Researcher: The target is the Veg protein from Bacillota: MGEREELIRIRSALEKSVGQKVRLTAKKGRKKAVVRHGVIEETFPSIFTVKLDNTIEQLPSSSRRVSYSYTDILTKVIEIAKC

The starting nanobody is: QVQLVESGGGLVQAGGSLRLSCAASGRTYILKFTGWFRQAQGKEREFVATIRLSDGTTYYTNSVKGRFTISRDDATNTVYLQMNSLKPEDTAIYYCAAMVFDFEDEIPDPGFYLYWGQGTQVTVSS

The two are predicted to dock like this:
């Protein structure tokens, strides 16, 4: 199975998960990971977005949304768990 | 980038046992679950058992609970399905499948399994 087909299948799975609560574990530096919670918001041809859950942090509203590429899953830059 | 190869299928009499193996190769560190599905002739593919690779948590369909055991060997990237007390109704092609998404509290939908093996036939005669 080629990388393009892998990415298509990942996109298809995430399309089915729009609106689903997820936990994202993203690498930050050599040995650190940041865990975030949110809802899968939209899928696009190359990326998907996650609306982050409300937090105690004093963040601007625009910073409550993040995007990742489907490749980020294949390279384990992020890990996704459906809650 | 991940390949799954099943082995261990065959013909067995009712009441017998078989052990299926699923060897994973390639970029296996991205995998979160590896499990088994089966498809009997004329029927839709159905979930059998799966194991979360991070902590070893197992899930089974009701009709195989108490008879089948899924296990893993992390050193060899191999997942096993021990099938005991086999019944003619267990006759099917058994497929190994793996996914890159984790699920905390439920059995994942088949559409989330990214990689699939070619299948191995299990036939249980009466």
């Amino acid at each position: 199975m080629g990388e393009r087909e892998e990415l298509i299948r990942i996109r298809s799975a995430l399309e089915k998960s729009v609106g689903q609560k997820v936990r994202l574990t993203a690498k930050k530096g050599r040995k650190k990971a940041v865990v975030r919670h949110g809802v899968i918001e939209e899928t696009f041809p190359s990326i998907f977005t996650v609306k982050l859950d409300n937090t105690i942090e004093q963040l601007p509203s625009s910073s409550r949304r993040v995007s990742y590429s489907y490749t980020d899953i294949l390279t384990k830059v992020i890990e996704i768990a459906k809650c | 980038q991940v390949q799954l190869v099943e082995s261990g299928g065959g013909l067995v009499q009712a009441g017998g046992s078989l052990r299926l193996s699923c060897a994973a190769s390639g970029r296996t560190y991205i995998l979160k679950f590896t499990g088994w599905f089966r498809q009997a002739q004329g029927k839709e593919r159905e979930f059998v058992a799966t194991i979360r690779l991070s902590d070893g948590t197992t899930y089974y369909t009701n009709s195989v609970k108490g008879r089948f055991t899924i296990s893993r060997d992390d050193a060899t990237n191999t997942v096993y399905l021990q099938m005991n007390s086999l019944k003619p109704e267990d006759t099917a092609i058994y497929y190994c499948a793996a996914m890159v998404f984790d699920f905390e509290d439920e059995i994942p939908d088949p559409g989330f399994y990214l990689y699939w093996g070619q299948g191995t036939q299990v036939t249980v005669s009466s």

Modeller: The structures and binding effects here are model predictions, so experiments might show something different.

Researcher: In the binder, R27 hydrogen-bonds to target L74's backbone, and F103 rests on target K82. Binder E104 pairs with target R23, touches C83 and bonds backbone to backbone with K82. Does R27L/F103M/E104D strengthen or weaken the complex?

Modeller: It is predicted to weaken it greatly, so the starting design remains the current lead. No reliable pose emerges. Losing arginine's hydrogen bond or shortening the acid could each matter.

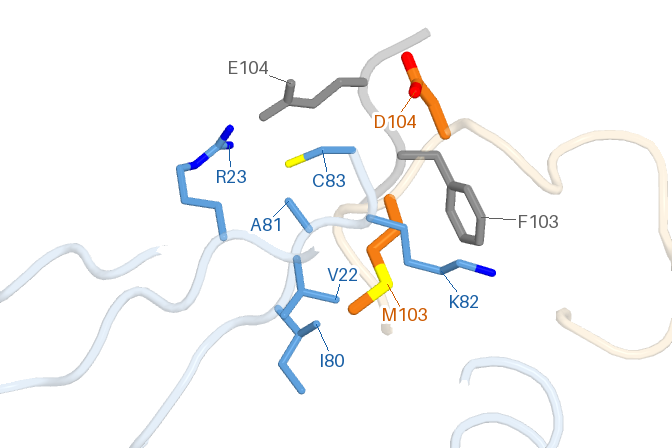
Binder changes E104D/F103M are overlaid on the earlier pose near target R23, K82 and C83, with old side chains gray, new ones orange and target residues blue. Here and below, any dashes link polar atoms that lie close in one sampled model; the description keeps to bonds found in a majority of the models.

Researcher: R27I/V100L/Y115F also replaces that arginine. Binder V100 touches target I73, while Y115 lies against target M1 and E6, hydrogen-bonding to E6. Is this mutant a downgrade?

Modeller: Yes, a large predicted downgrade, with no dependable placement. Phenylalanine lacks tyrosine's hydrogen-bonding hydroxyl, though any of the changes could be responsible.

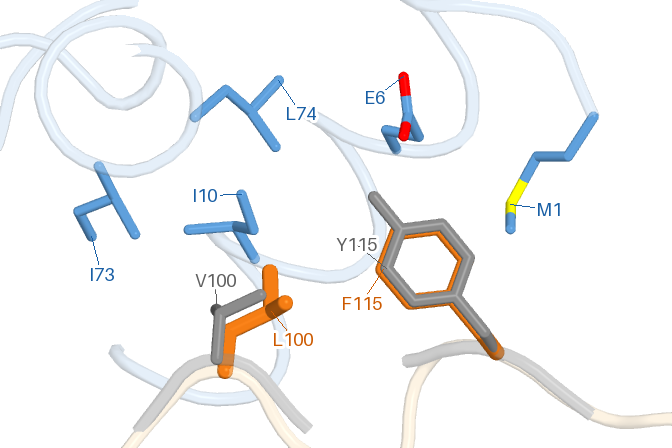
Binder changes Y115F/V100L are overlaid on the earlier pose near target M1, E6 and I73.

Researcher: Binder Y29 leans on target K76 and makes a backbone hydrogen bond there. Binder F101 sits among target A13, L14, I73 and I80. Any binding penalty from Y29S/F101L?

Modeller: Yes, a predicted penalty, and the pose is uncertain. Both changes replace rings with smaller side chains, which may bury less surface.

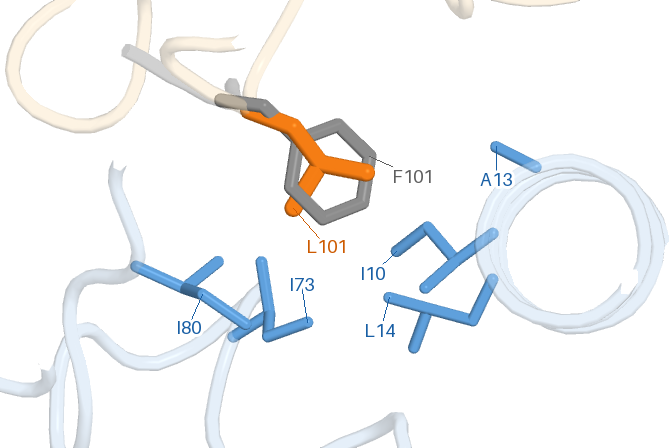
Binder change F101L is shown with target A13, L14, I73 and I80.

Researcher: V100I/Y115R alters the binder's contacts with target I73, M1 and E6. Does it strengthen or weaken the complex?

Modeller: It weakens the modelled complex sharply, leaving no clear pose. Arginine could in principle pair with target E6, but may be a poor substitute for the ring's packing.

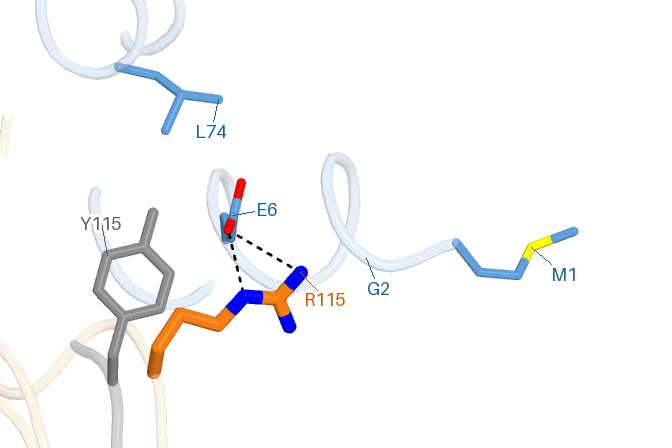
Binder change Y115R is shown with target M1, G2, E6 and L74.

Researcher: Binder G111 only grazes target A13 and K16, and F112 rests against target A13 and K82. Is G111Y/F112L/Y115N, which also replaces the tyrosine at target E6, a step down?

Modeller: Yes, a long step down in the predictions, without a trustworthy pose. Losing Y115 is a recurring suspect, but the other changes cloud that inference.

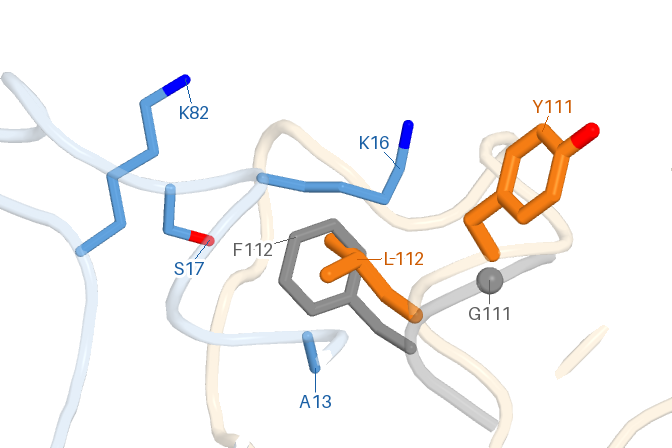
Binder changes F112L/G111Y are shown with target A13, K16 and K82.

Researcher: Any penalty from Y29W/V100A/Y115L, at the binder positions touching target K76, I73, M1 and E6?

Modeller: Yes, a heavy computed penalty. The arrangement is unresolved, though alanine may cover target I73 less well, and leucine's side chain cannot hydrogen-bond to E6.

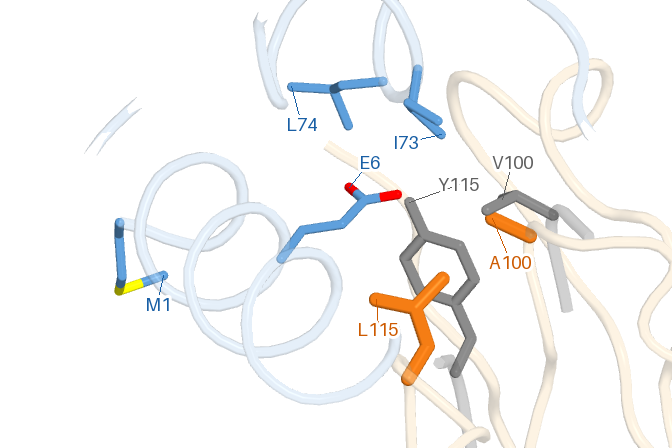
Binder changes Y115L/V100A are shown with target M1, E6 and I73.

Researcher: F101A/E104M/Y115R replaces the binder's ring beside target L14 and I80, its acid at R23 and its tyrosine at E6. Is the complex stronger or weaker?

Modeller: Much weaker, by prediction, with no settled pose. Alanine probably leaves the hydrophobic patch underfilled, although its effect isn't isolated.

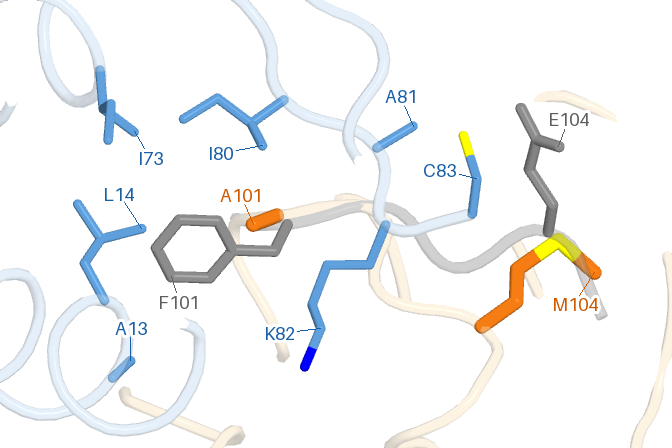
Binder changes F101A/E104M are overlaid on the earlier pose near target L14, I73, I80 and K82.

Researcher: Binder D102 bonds backbone to backbone with target I80 and K82 and touches A81. Binder F112 contacts target A13 and K82. Should D102N/F112L count as a downgrade?

Modeller: Yes, a predicted downgrade. N102 keeps target I80 and A81 but loses the K82 bond, and L112 retains only A13. Binder E104 also loses its bonds to target R23 and K82. Looser pairing along this target strand may outweigh gains such as binder D109's salt bridge to target K16.

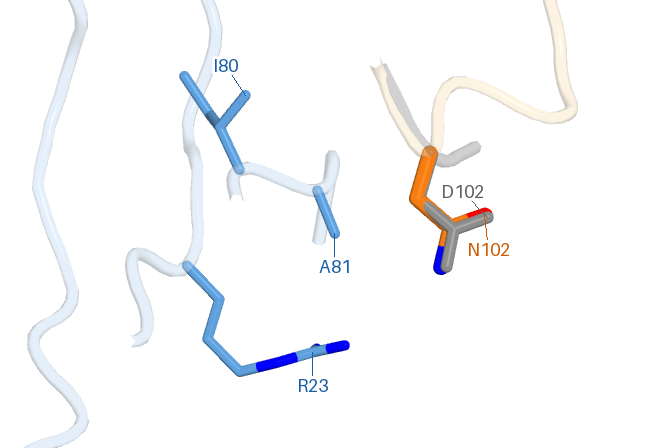
Binder change D102N is shown with target R23, I80 and A81.

Researcher: Binder K32 forms a salt bridge with target E79 but sits near the like-charged K76. Binder F103 touches target K82. Does K32T/F103Y carry a penalty?

Modeller: Essentially none is predicted, and no bonus either, so the current lead stays. T32 makes no lasting contact, and Y103 still rests on target K82. Losing an attraction and a repulsion together may roughly cancel.

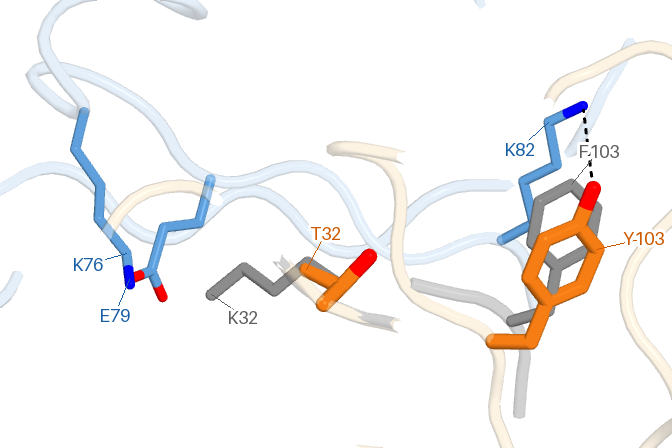
Binder changes K32T/F103Y are shown with target K76, E79 and K82.

Researcher: K32T/G111D/F112M replaces that same lysine, the glycine grazing target A13 and K16, and the ring on A13 and K82. Does it strengthen or weaken the complex?

Modeller: It strengthens the predicted complex and becomes the current lead. D111 forms a salt bridge with target K16, M112 lies against A13 and K16, and T32 has no stable partner. Binder F101 gains target I10, and F103 gains L14 and I80, while binder E104 loses its bonds to R23 and K82. The new charge pair and hydrophobic packing plausibly help.

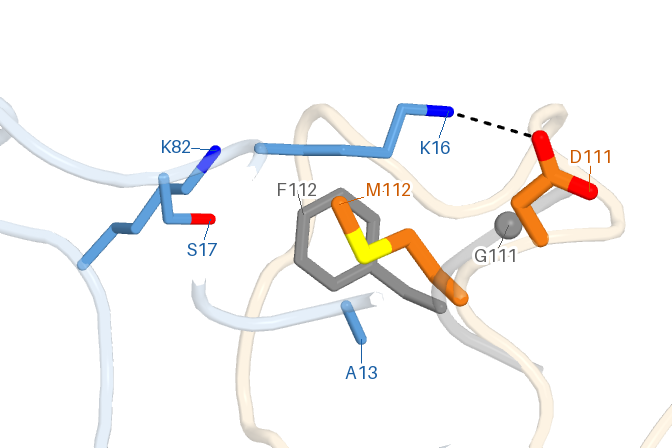
Binder changes F112M/G111D are shown with target A13, K16 and K82.

Researcher: Binder D105 pairs with target K82, and M112 covers target A13 and K16. Is D105M/M112A a downgrade from the current lead?

Modeller: Yes, a severe one in the model. Neither new residue holds a contact, and binder D109 loses its salt bridge to target K16. Methionine lacks the charge to pair with lysine, and alanine is probably too short to reach the helix.

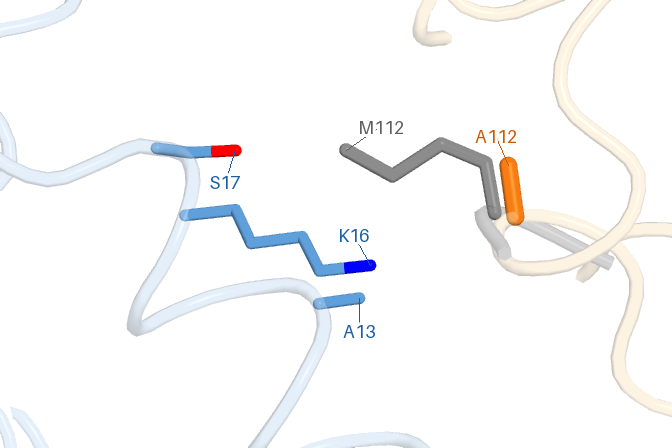
Binder change M112A is shown with target A13, K16 and S17.

Researcher: Any penalty from M112W/Y115R, replacing that methionine on target A13 and K16 and the tyrosine on M1 and E6?

Modeller: Yes, a large one is expected, and no credible pose appears. Tryptophan might crowd the helix, but every mutant lacking Y115 has fared similarly.

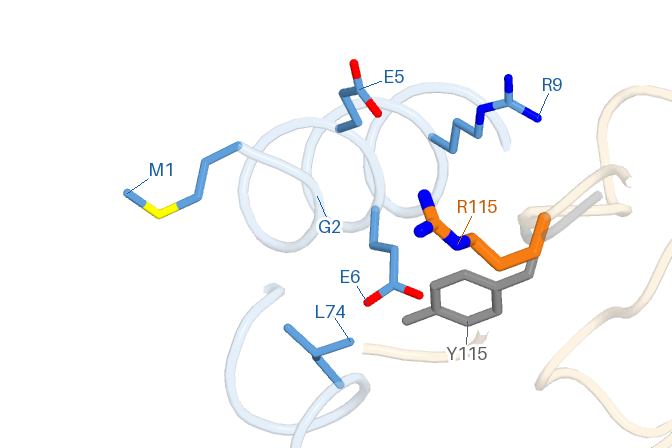
Binder change Y115R is shown with target M1, E5, E6 and R9.

Researcher: Binder T32 has no regular partner, while M112 touches target A13 and K16. Does restoring the original residues with T32K/M112F strengthen or weaken the complex?

Modeller: It strengthens the computed complex, making this the current lead. K32 regains its salt bridge to target E79, still near K76. F112 covers target A13 and K16, where a ring may fit better than methionine. Only G111D now separates this design from the start, so that change appears helpful by itself.

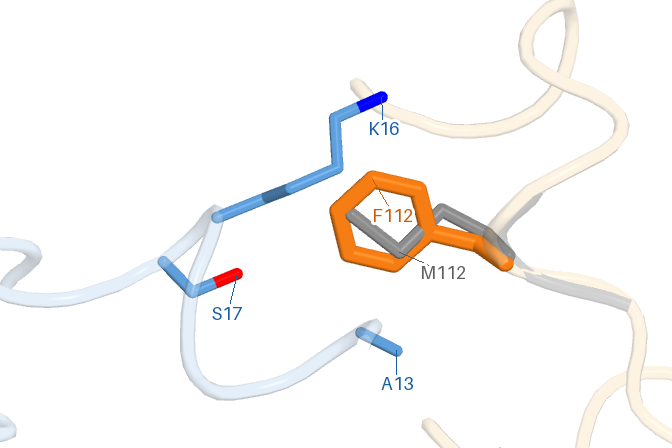
Binder change M112F is shown with target A13, K16 and S17.

Researcher: Binder F101 now touches target I10, A13, L14 and I80. D102 pairs with the backbone of target I80 and K82, and D111 with target K16's charge. Is F101L/D102N/D111G a downgrade?

Modeller: Yes, a major predicted downgrade, with the binder's position uncertain. It undoes the helpful G111D, and D102N may again disturb strand pairing.

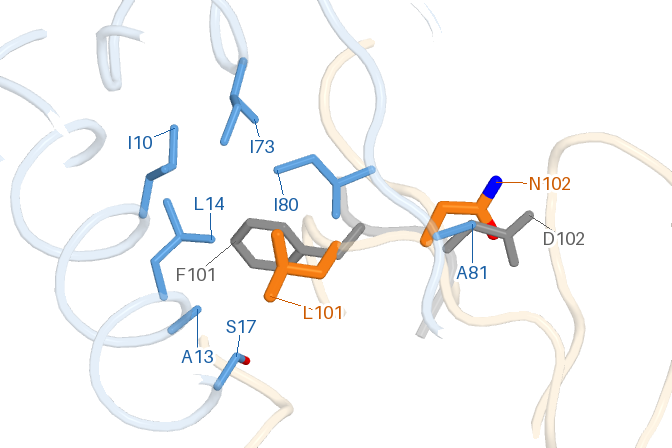
Binder changes F101L/D102N are shown with target L14, I73, I80 and A81.

Researcher: F101L/P108R/D111R replaces the same ring and the acid at target K16, plus binder P108, which has no consistent contact. Any binding penalty?

Modeller: None; it's a predicted bonus, and this becomes the current lead. L101 nestles against target L14 and I73, while R108 finds no steady partner. R111 lies against target K16 despite their like charges, and binder D109 loses its salt bridge there. Binder I30 gains target T75, and F103 gains target V22. Better packing may offset the electrostatic cost, but the contacts don't fully explain the gain.

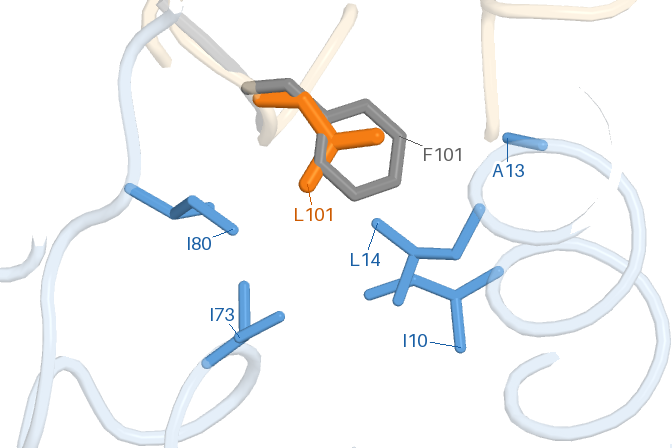
Binder change F101L is shown with target I10, A13, L14, I73 and I80.

Researcher: Binder Y29 touches target K76, L101 meets target L14 and I73, and D102 runs along target I80 to K82. Does Y29Q/L101I/D102F strengthen or weaken the complex?

Modeller: It is predicted to weaken it greatly, so the current lead stands. Without a reliable pose, I can only suggest that isoleucine's different branching or a bulky ring beside the strand fits poorly.

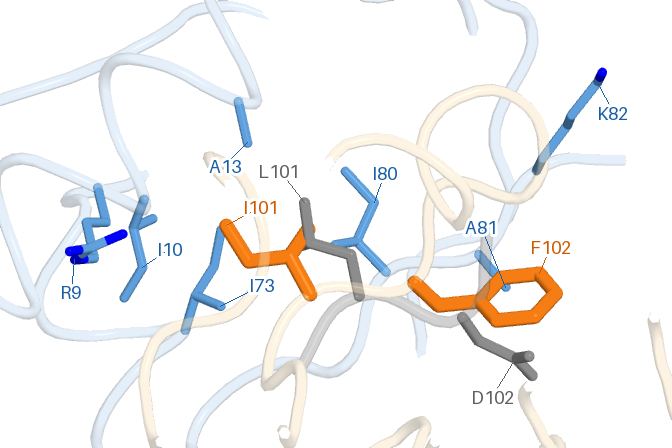
Binder changes L101I/D102F are shown with target I73, I80, A81 and K82.

Researcher: Which design is best overall?

Modeller: The one carrying F101L/P108R/G111R relative to the start, with far better predicted binding and a confidently modelled interface: QVQLVESGGGLVQAGGSLRLSCAASGRTYILKFTGWFRQAQGKEREFVATIRLSDGTTYYTNSVKGRFTISRDDATNTVYLQMNSLKPEDTAIYYCAAMVLDFEDEIRDPRFYLYWGQGTQVTVSS

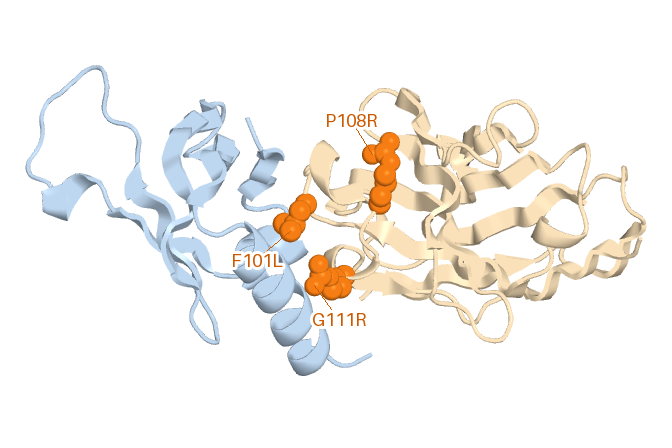
The whole final complex shows the target in pale blue and the binder in pale orange, with side chains that differ from the start as orange spheres.

Researcher: What does this target want from a binder?

Modeller: The predictions favor hydrophobic side chains at binder positions 100, 101 and 103, covering target L14, V22, I73 and I80. Leucine at 101 depends on context, appearing in one improved mutant and two poorer ones. Along the target strand, they favor D102 with its backbone pairing, acids at 105 and 106 for target K82, and perhaps K32 for target E79.

On the target's first helix, they favor a sizeable nonpolar residue such as F112 against A13 and K16, L114 against R9 and I10, and Y115 bonding to E6. Binder position 111 accommodates aspartate or arginine, so a salt bridge there seems optional. Binder R27, Y29 and I30 cover target L74 to K76.

They argue against replacing binder Y115 or D102, or shrinking 101 or 112 to alanine, although each of those warnings comes from mutants with several changes.